Q: What are the two sequences?

A: The target is a DUF504 domain-containing protein from Thermoprotei: MRKGEIWNLINRIIWSDDKQSYFVIIVDRLEQSRERLISGNEIRKVHSNGLIELIDGGLIPIHRVIEIRYKDKILFTRKKSL

The starting minibinder is: MSEEEFEEALREVLSEGSPEEAEAKLRLIRFLKEKYRPILENFREALEVIAREAGNYEEFKEEVIWLLADDDEDFEEIKEEIEEYAKEN

In silico complex, binder last:
Amino acid sequence: MRKGEIWNLINRIIWSDDKQSYFVIIVDRLEQSRERLISGNEIRKVHSNGLIELIDGGLIPIHRVIEIRYKDKILFTRKKSL
Amino acid sequence: MSEEEFEEALREVLSEGSPEEAEAKLRLIRFLKEKYRPILENFREALEVIAREAGNYEEFKEEVIWLLADDDEDFEEIKEEIEEYAKEN
């Protein structure tokens, strides 16, 4: 299940000693590309109610996640292939 | 949370937009509750974020479908359910 996979990967980031190597790309209508990149360092926790909580208090619904990367490796993506 | 408290909270967030869009969004949610009530209730706070941040009805609808869907196939199925409902109403 997509949301379960994302939830598990975000928790992996949260408990990682190497958070800065993880990147989460979300849909963001305010960006020209309509995407926002979030470093693993910005994530405080993920809630079972479907919200990602950032260190600054921001809340991002988990369904907005379109890609999760570790360095250059794609761990999750819903983007169509290039 | 009771069904009435859920809808009142959502209506309050939606009141910042136009009355026509707010009513359309509420009608959509009432329709979806027939099949997706447990999911919508579990993700109530995420739905409130969507309601606050969506710029129009089409954006709201798309995000709500993604909230319910597990993958692209689910997305298309739910989208079709909504479109069929819209034809009847």
């Amino acid at each position: 299940m997509r949301k379960g996979e994302i939830w598990n990967l975000i928790n992996r980031i949260i408990w990682s000693d190497d958070k800065q190597s993880y990147f989460v790309i979300i849909v963001d209508r305010l960006e020209q590309s309509r995407e926002r990149l979030i470093s693993g360092n910005e994530i405080r926790k993920v809630h079972s109610n479907g919200l990602i909580e950032l260190i600054d208090g921001g809340l991002i619904p988990i369904h907005r996640v379109i890609e999760i990367r570790y360095k250059d490796k794609i761990l999750f993506t819903r983007k169509k292939s290039l | 949370m009771s069904e009435e408290e859920f809808e009142e909270a959502l209506r309050e967030v939606l009141s910042e937009g136009s009355p026509e869009e707010a009513e359309a969004k509420l009608r959509l949610i009432r329709f979806l509750k027939e099949k997706y009530r447990p999911i919508l209730e579990n993700f109530r706070e995420a739905l409130e974020v969507i309601a606050r941040e969506a710029g129009n009805y089409e954006e709201f609808k798309e995000e709500v479908i993604w909230l319910l869907a597990d993958d692209d196939e689910d997305f298309e199925e739910i989208k079709e359910e909504i479109e069929e409902y819209a034809k009847e109403n």

Q: Where do they meet?

A: The binder's second helix lies against the target's Asn49, Gly50, Leu51 and Pro61. Its third helix and the following loop face the target's His63 and a basic region including Arg2, Lys3, Arg29 and Arg64. All structures and binding effects here are computed, not measured. Each variant is compared with the reference, the best design so far.

Q: What does V49G do to the binder?

A: Predicted affinity is far lower, with no reliable binding pose. Val49, in the second helix, rests against the target's Pro61. Glycine removes that side chain and tends to destabilize helices, so either effect could matter.

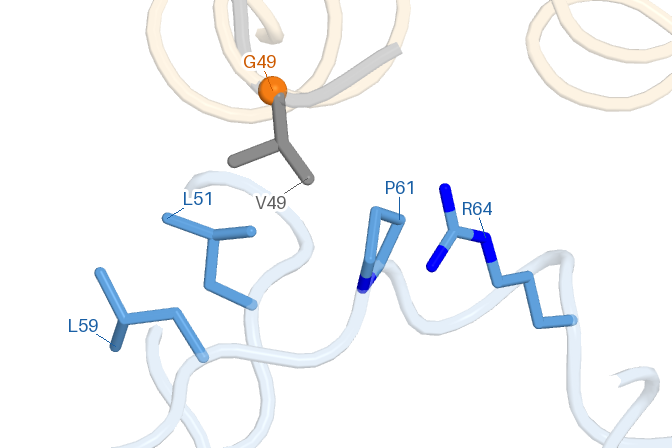
V49G overlaid on the reference pose near the target's Leu51 and Pro61, with the old side chain gray, the new orange and target residues blue. Each close-up shows one of several predicted models, with close polar atoms joined by dashes; the text goes by what most predictions agree on, which may be fewer bonds.

Q: And E63Q, in the third helix?

A: Predicted affinity drops sharply, and the binder cannot be confidently placed. Glu63 forms salt bridges with the target's Arg29 and Arg64 and hydrogen-bonds to its His63. Glutamine is similar in size but neutral, suggesting that the charge matters.

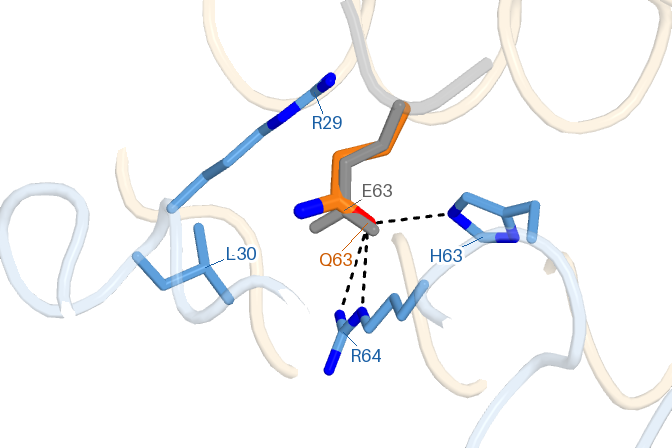
E63Q with the target's Arg29, His63 and Arg64.

Q: What about W66E, a turn further along?

A: Predicted affinity is higher, and this becomes the reference. Trp66 lies against the target's Arg2 and His63. Glutamate keeps the His63 contact and a backbone hydrogen bond to Lys3, while adding salt bridges to the target's Arg2 and Arg78. The binder's Asp72 also pairs with Arg2. An acid seems to suit these basic surroundings.

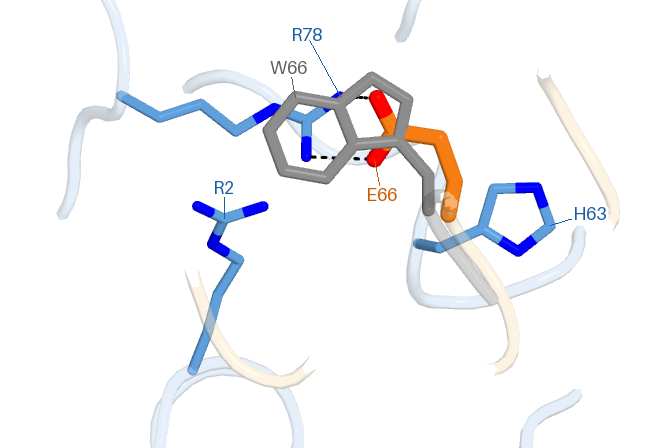
W66E with the target's Arg2, His63 and Arg78.

Q: How does D70M+D71N fare?

A: It gives much lower predicted affinity and no dependable pose. In the reference loop, Asp70 contacts the target's Met1 and Asp71 grazes its Arg2. Removing negative charge near the target's basic N-terminus may be costly, but the edits cannot be separated.

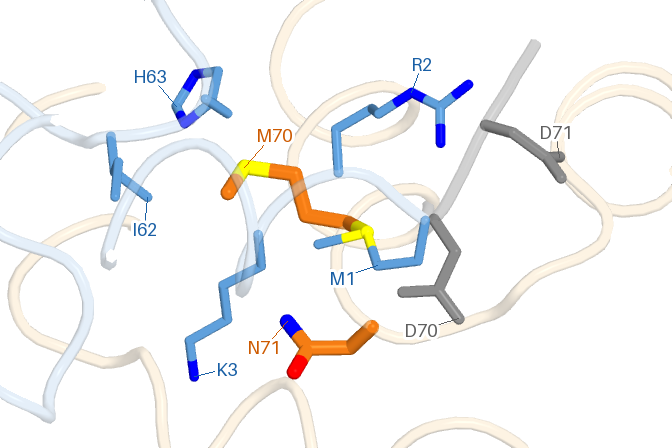
D70M+D71N with the target's Met1, Arg2 and Lys3.

Q: What happens with A46D?

A: Predicted affinity is far lower, and the pose is uncertain. Ala46, in the second helix, sits against the target's Leu51. Aspartate probably pays a penalty for burying charge against that nonpolar surface.

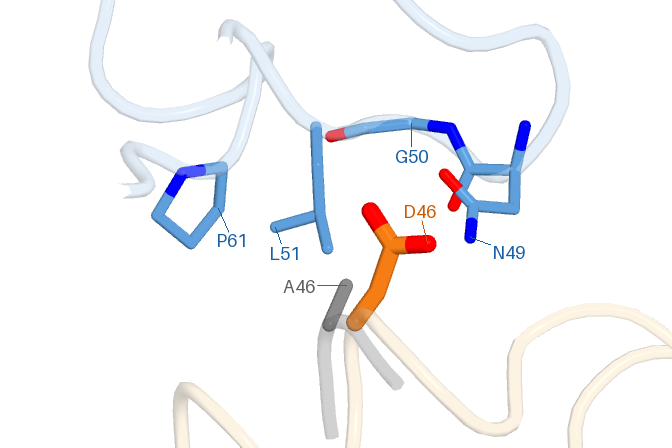
A46D overlaid on the reference pose, with the target's Gly50, Leu51 and Pro61.

Q: And E45N+E62D?

A: The pair lowers predicted affinity. Both side chains shorten: position 45 loses its hydrogen bond to the target's Asn49, and position 62 its salt bridge to the target's Arg29. The binder's Ala46 also shifts from Leu51 to Pro61 on the target. Reduced reach is a plausible cause, though neither edit is isolated here.

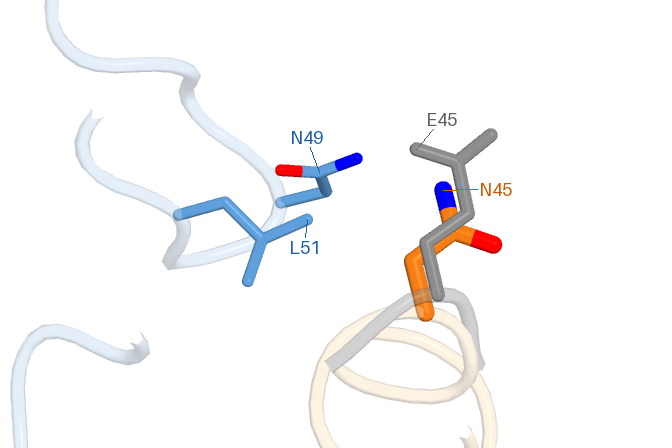
E45N with the target's Asn49 and Leu51.

Q: What does E66N do?

A: Predicted affinity is lower. Asparagine retains the contacts with the target's Lys3 and His63 but loses the salt bridges to its Arg2 and Arg78. A new hydrogen bond from the binder's Asp70 to the Arg2 backbone apparently cannot compensate.

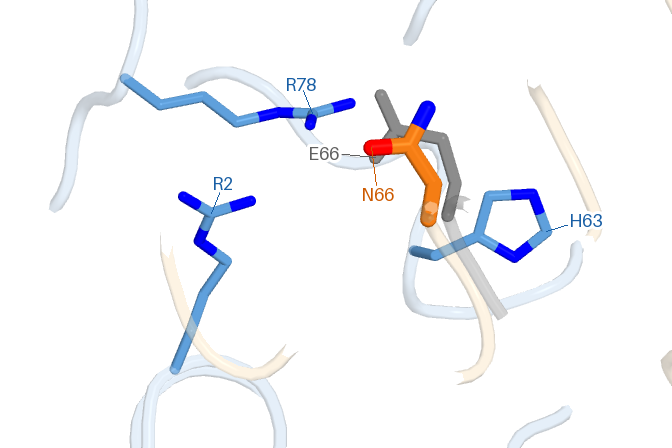
E66N with the target's Arg2, His63 and Arg78.

Q: What about A69L, in the loop?

A: Here predicted affinity is lower. Either residue hydrogen-bonds to the target's Lys3 through its backbone, so leucine adds bulk without a new contact of its own. The binder's Asp71 gains contact with the target's Arg2, leaving the decline unexplained.

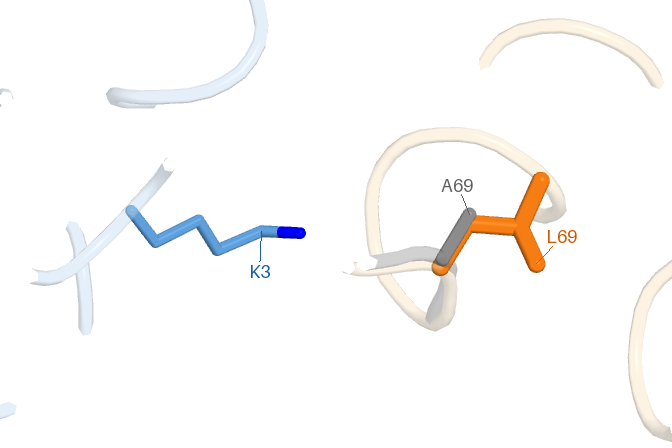
A69L with the target's Lys3.

Q: How does A46V compare?

A: Its predicted affinity is higher, and the edit is kept. Where alanine contacts only the target's Leu51, valine also reaches Gly50 and Pro61, probably filling this nonpolar patch better. Elsewhere, the binder's Asp70 gains a backbone hydrogen bond to the target's Arg2 and Asp72 a salt bridge to its Lys80, while Glu45 loses its bond to the target's Asn49.

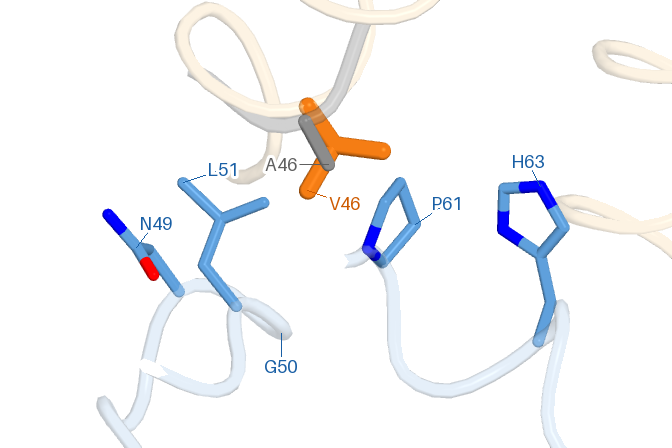
A46V with the target's Gly50, Leu51 and Pro61.

Q: And I50L+E66V?

A: Predicted affinity falls steeply, and no trustworthy pose emerges. The binder's Ile50 only brushes the target's Pro61, His63 and Arg64, whereas Glu66 forms a salt bridge with its Arg78. Losing that acid could hurt, as with E66N, but leucine's different shape may contribute too.

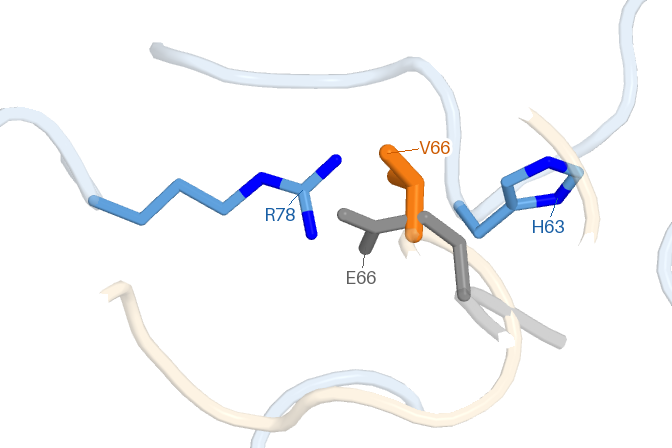
E66V with the target's His63 and Arg78.

Q: What comes of E45Q+D70L?

A: Much lower predicted affinity. Gln45 gains a hydrogen bond to the target's Asn49 and contact with its Leu51. Leu70, however, loses aspartate's hydrogen bonds with the target's Arg2 and only skims Met1, and the binder's Asp72 loses its salt bridge to Lys80. The loop looks the likelier cause, though that is an inference.

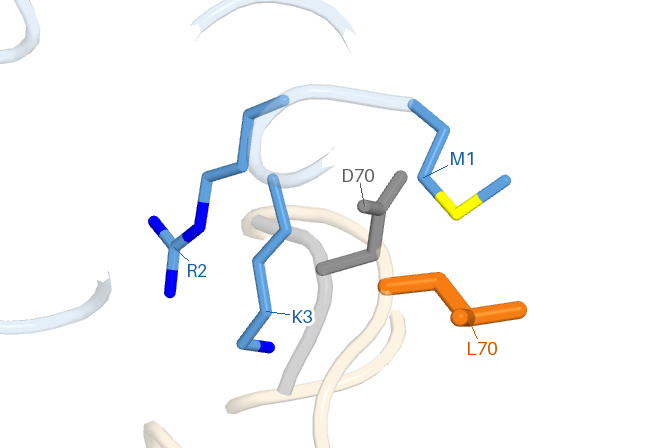
D70L with the target's Met1, Arg2 and Lys3.

Q: What about F43R+L67M?

A: Predicted affinity is higher, so both edits join the reference. Arg43 lies against the target's Asn49, as phenylalanine does, while Met67 loses leucine's backbone hydrogen bond to the target's Lys3. The binder's Glu45 regains its bond to Asn49, but the salt bridges from Glu63 to the target's Arg29 and from Asp72 to its Lys80 disappear. These contacts do not readily explain the gain, and neither edit can be credited alone.

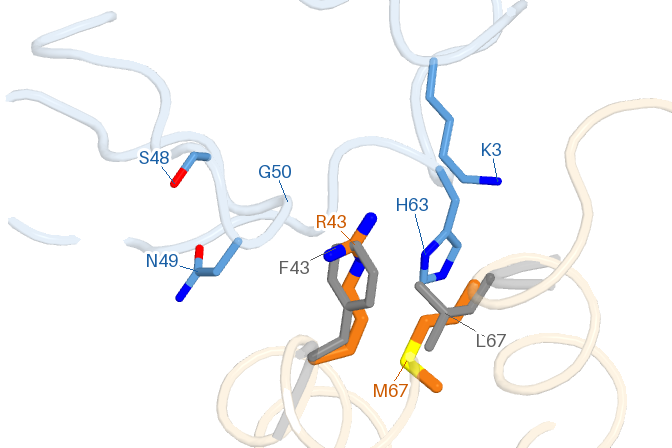
F43R+L67M with the target's Lys3, Asn49 and His63.

Q: And E62D by itself?

A: Predicted affinity is essentially unchanged, and the reference stays. The shorter acid loses the salt bridge to the target's Arg29, while the binder's Asp70 gains contact with the target's Met1. That bridge seems dispensable, which points toward E45N in the earlier pair, although the reference has since changed.

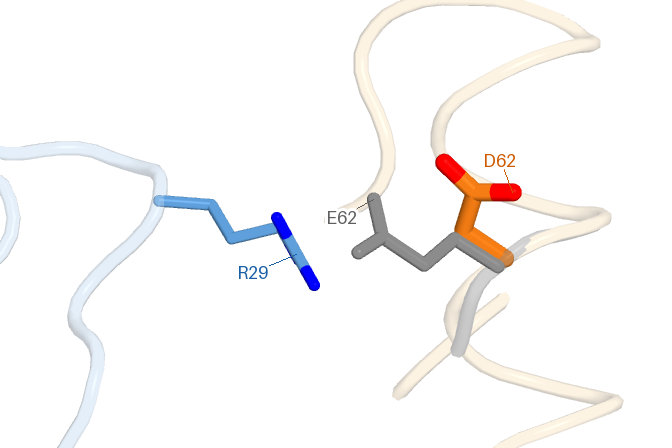
E62D with the target's Arg29.

Q: What does E63L do?

A: Predicted affinity is far lower, with no convincing pose. Leucine can form neither glutamate's hydrogen bond to the target's His63 nor its salt bridge to Arg64. Together with E63Q, this suggests the position needs an acid.

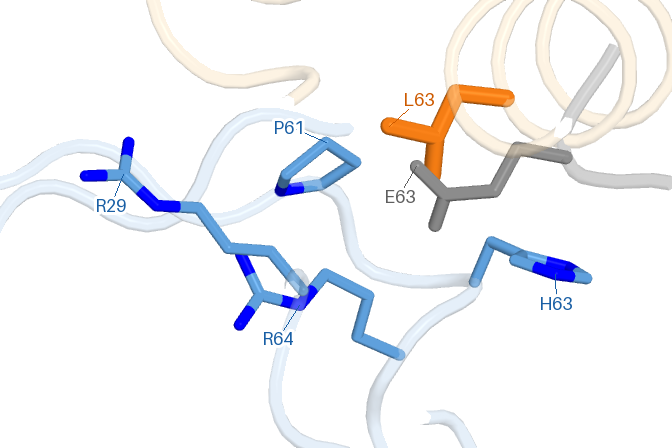
E63L with the target's Arg29, His63 and Arg64.

Q: And E63L+E66Y?

A: Again predicted affinity is much lower and the binder's placement is unreliable. The edits remove the acids that pair with the target's Arg64 and Arg78. Since E63L alone causes a similar drop, little can be concluded about tyrosine.

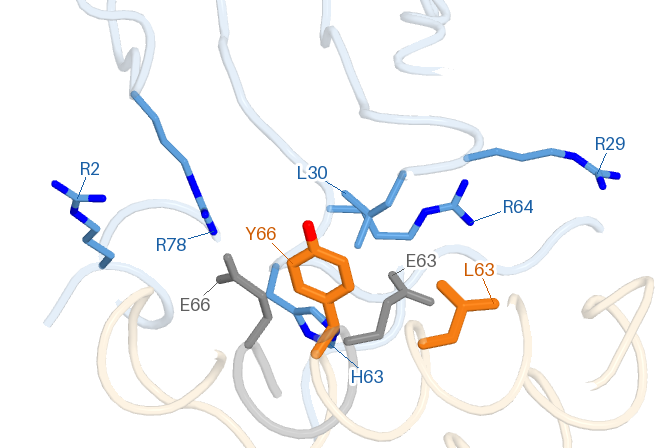
E63L+E66Y with the target's His63, Arg64 and Arg78.

Q: How does E59K+E66N fare?

A: Predicted affinity is lower. Glu59, in the third helix, contacts the target's Arg29, whereas lysine has no steady partner and may be repelled. Asn66 loses the bridge to the target's Arg78, and those from the binder's Glu62 to Arg29 and Asp72 to Arg2 also vanish. E66N alone is unfavorable in an earlier reference, so lysine's share is unclear.

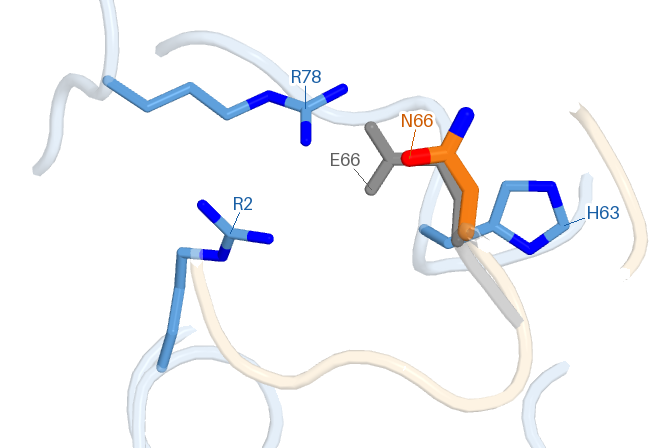
E66N with the target's Arg2, His63 and Arg78.

Q: Which design is best overall?

A: The one carrying F43R+A46V+W66E+L67M, with a confidently modelled interface and far higher predicted affinity than the start: MSEEEFEEALREVLSEGSPEEAEAKLRLIRFLKEKYRPILENRREVLEVIAREAGNYEEFKEEVIEMLADDDEDFEEIKEEIEEYAKEN

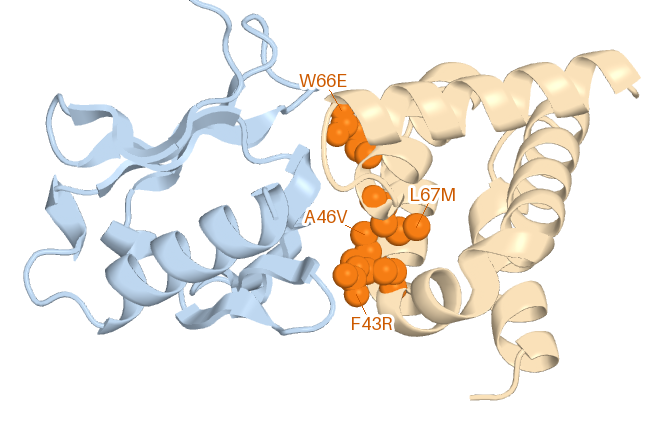
The final complex, with the target pale blue, the binder pale orange and side chains that differ from the start as orange spheres.

Q: What does this target want from a binder?

A: The predictions favor compact nonpolar side chains against the target's Gly50, Leu51 and Pro61, supplied by the binder's Val46 and Val49. They also favor acids facing its arginines, especially the binder's Glu63 by Arg64 and His63, and Glu66 by Arg78. The binder's Glu53 and Asp72 add salt bridges, though neither is tested by an edit. Arg43 and Met67 are supported only as a pair, and position 62 tolerates a shorter acid.

The predictions argue against aspartate at binder position 46, glycine at 49, neutral replacements for Glu63 or Glu66, and leucine at 69. Asp70 is probably worth keeping too, although its replacements come only alongside other edits.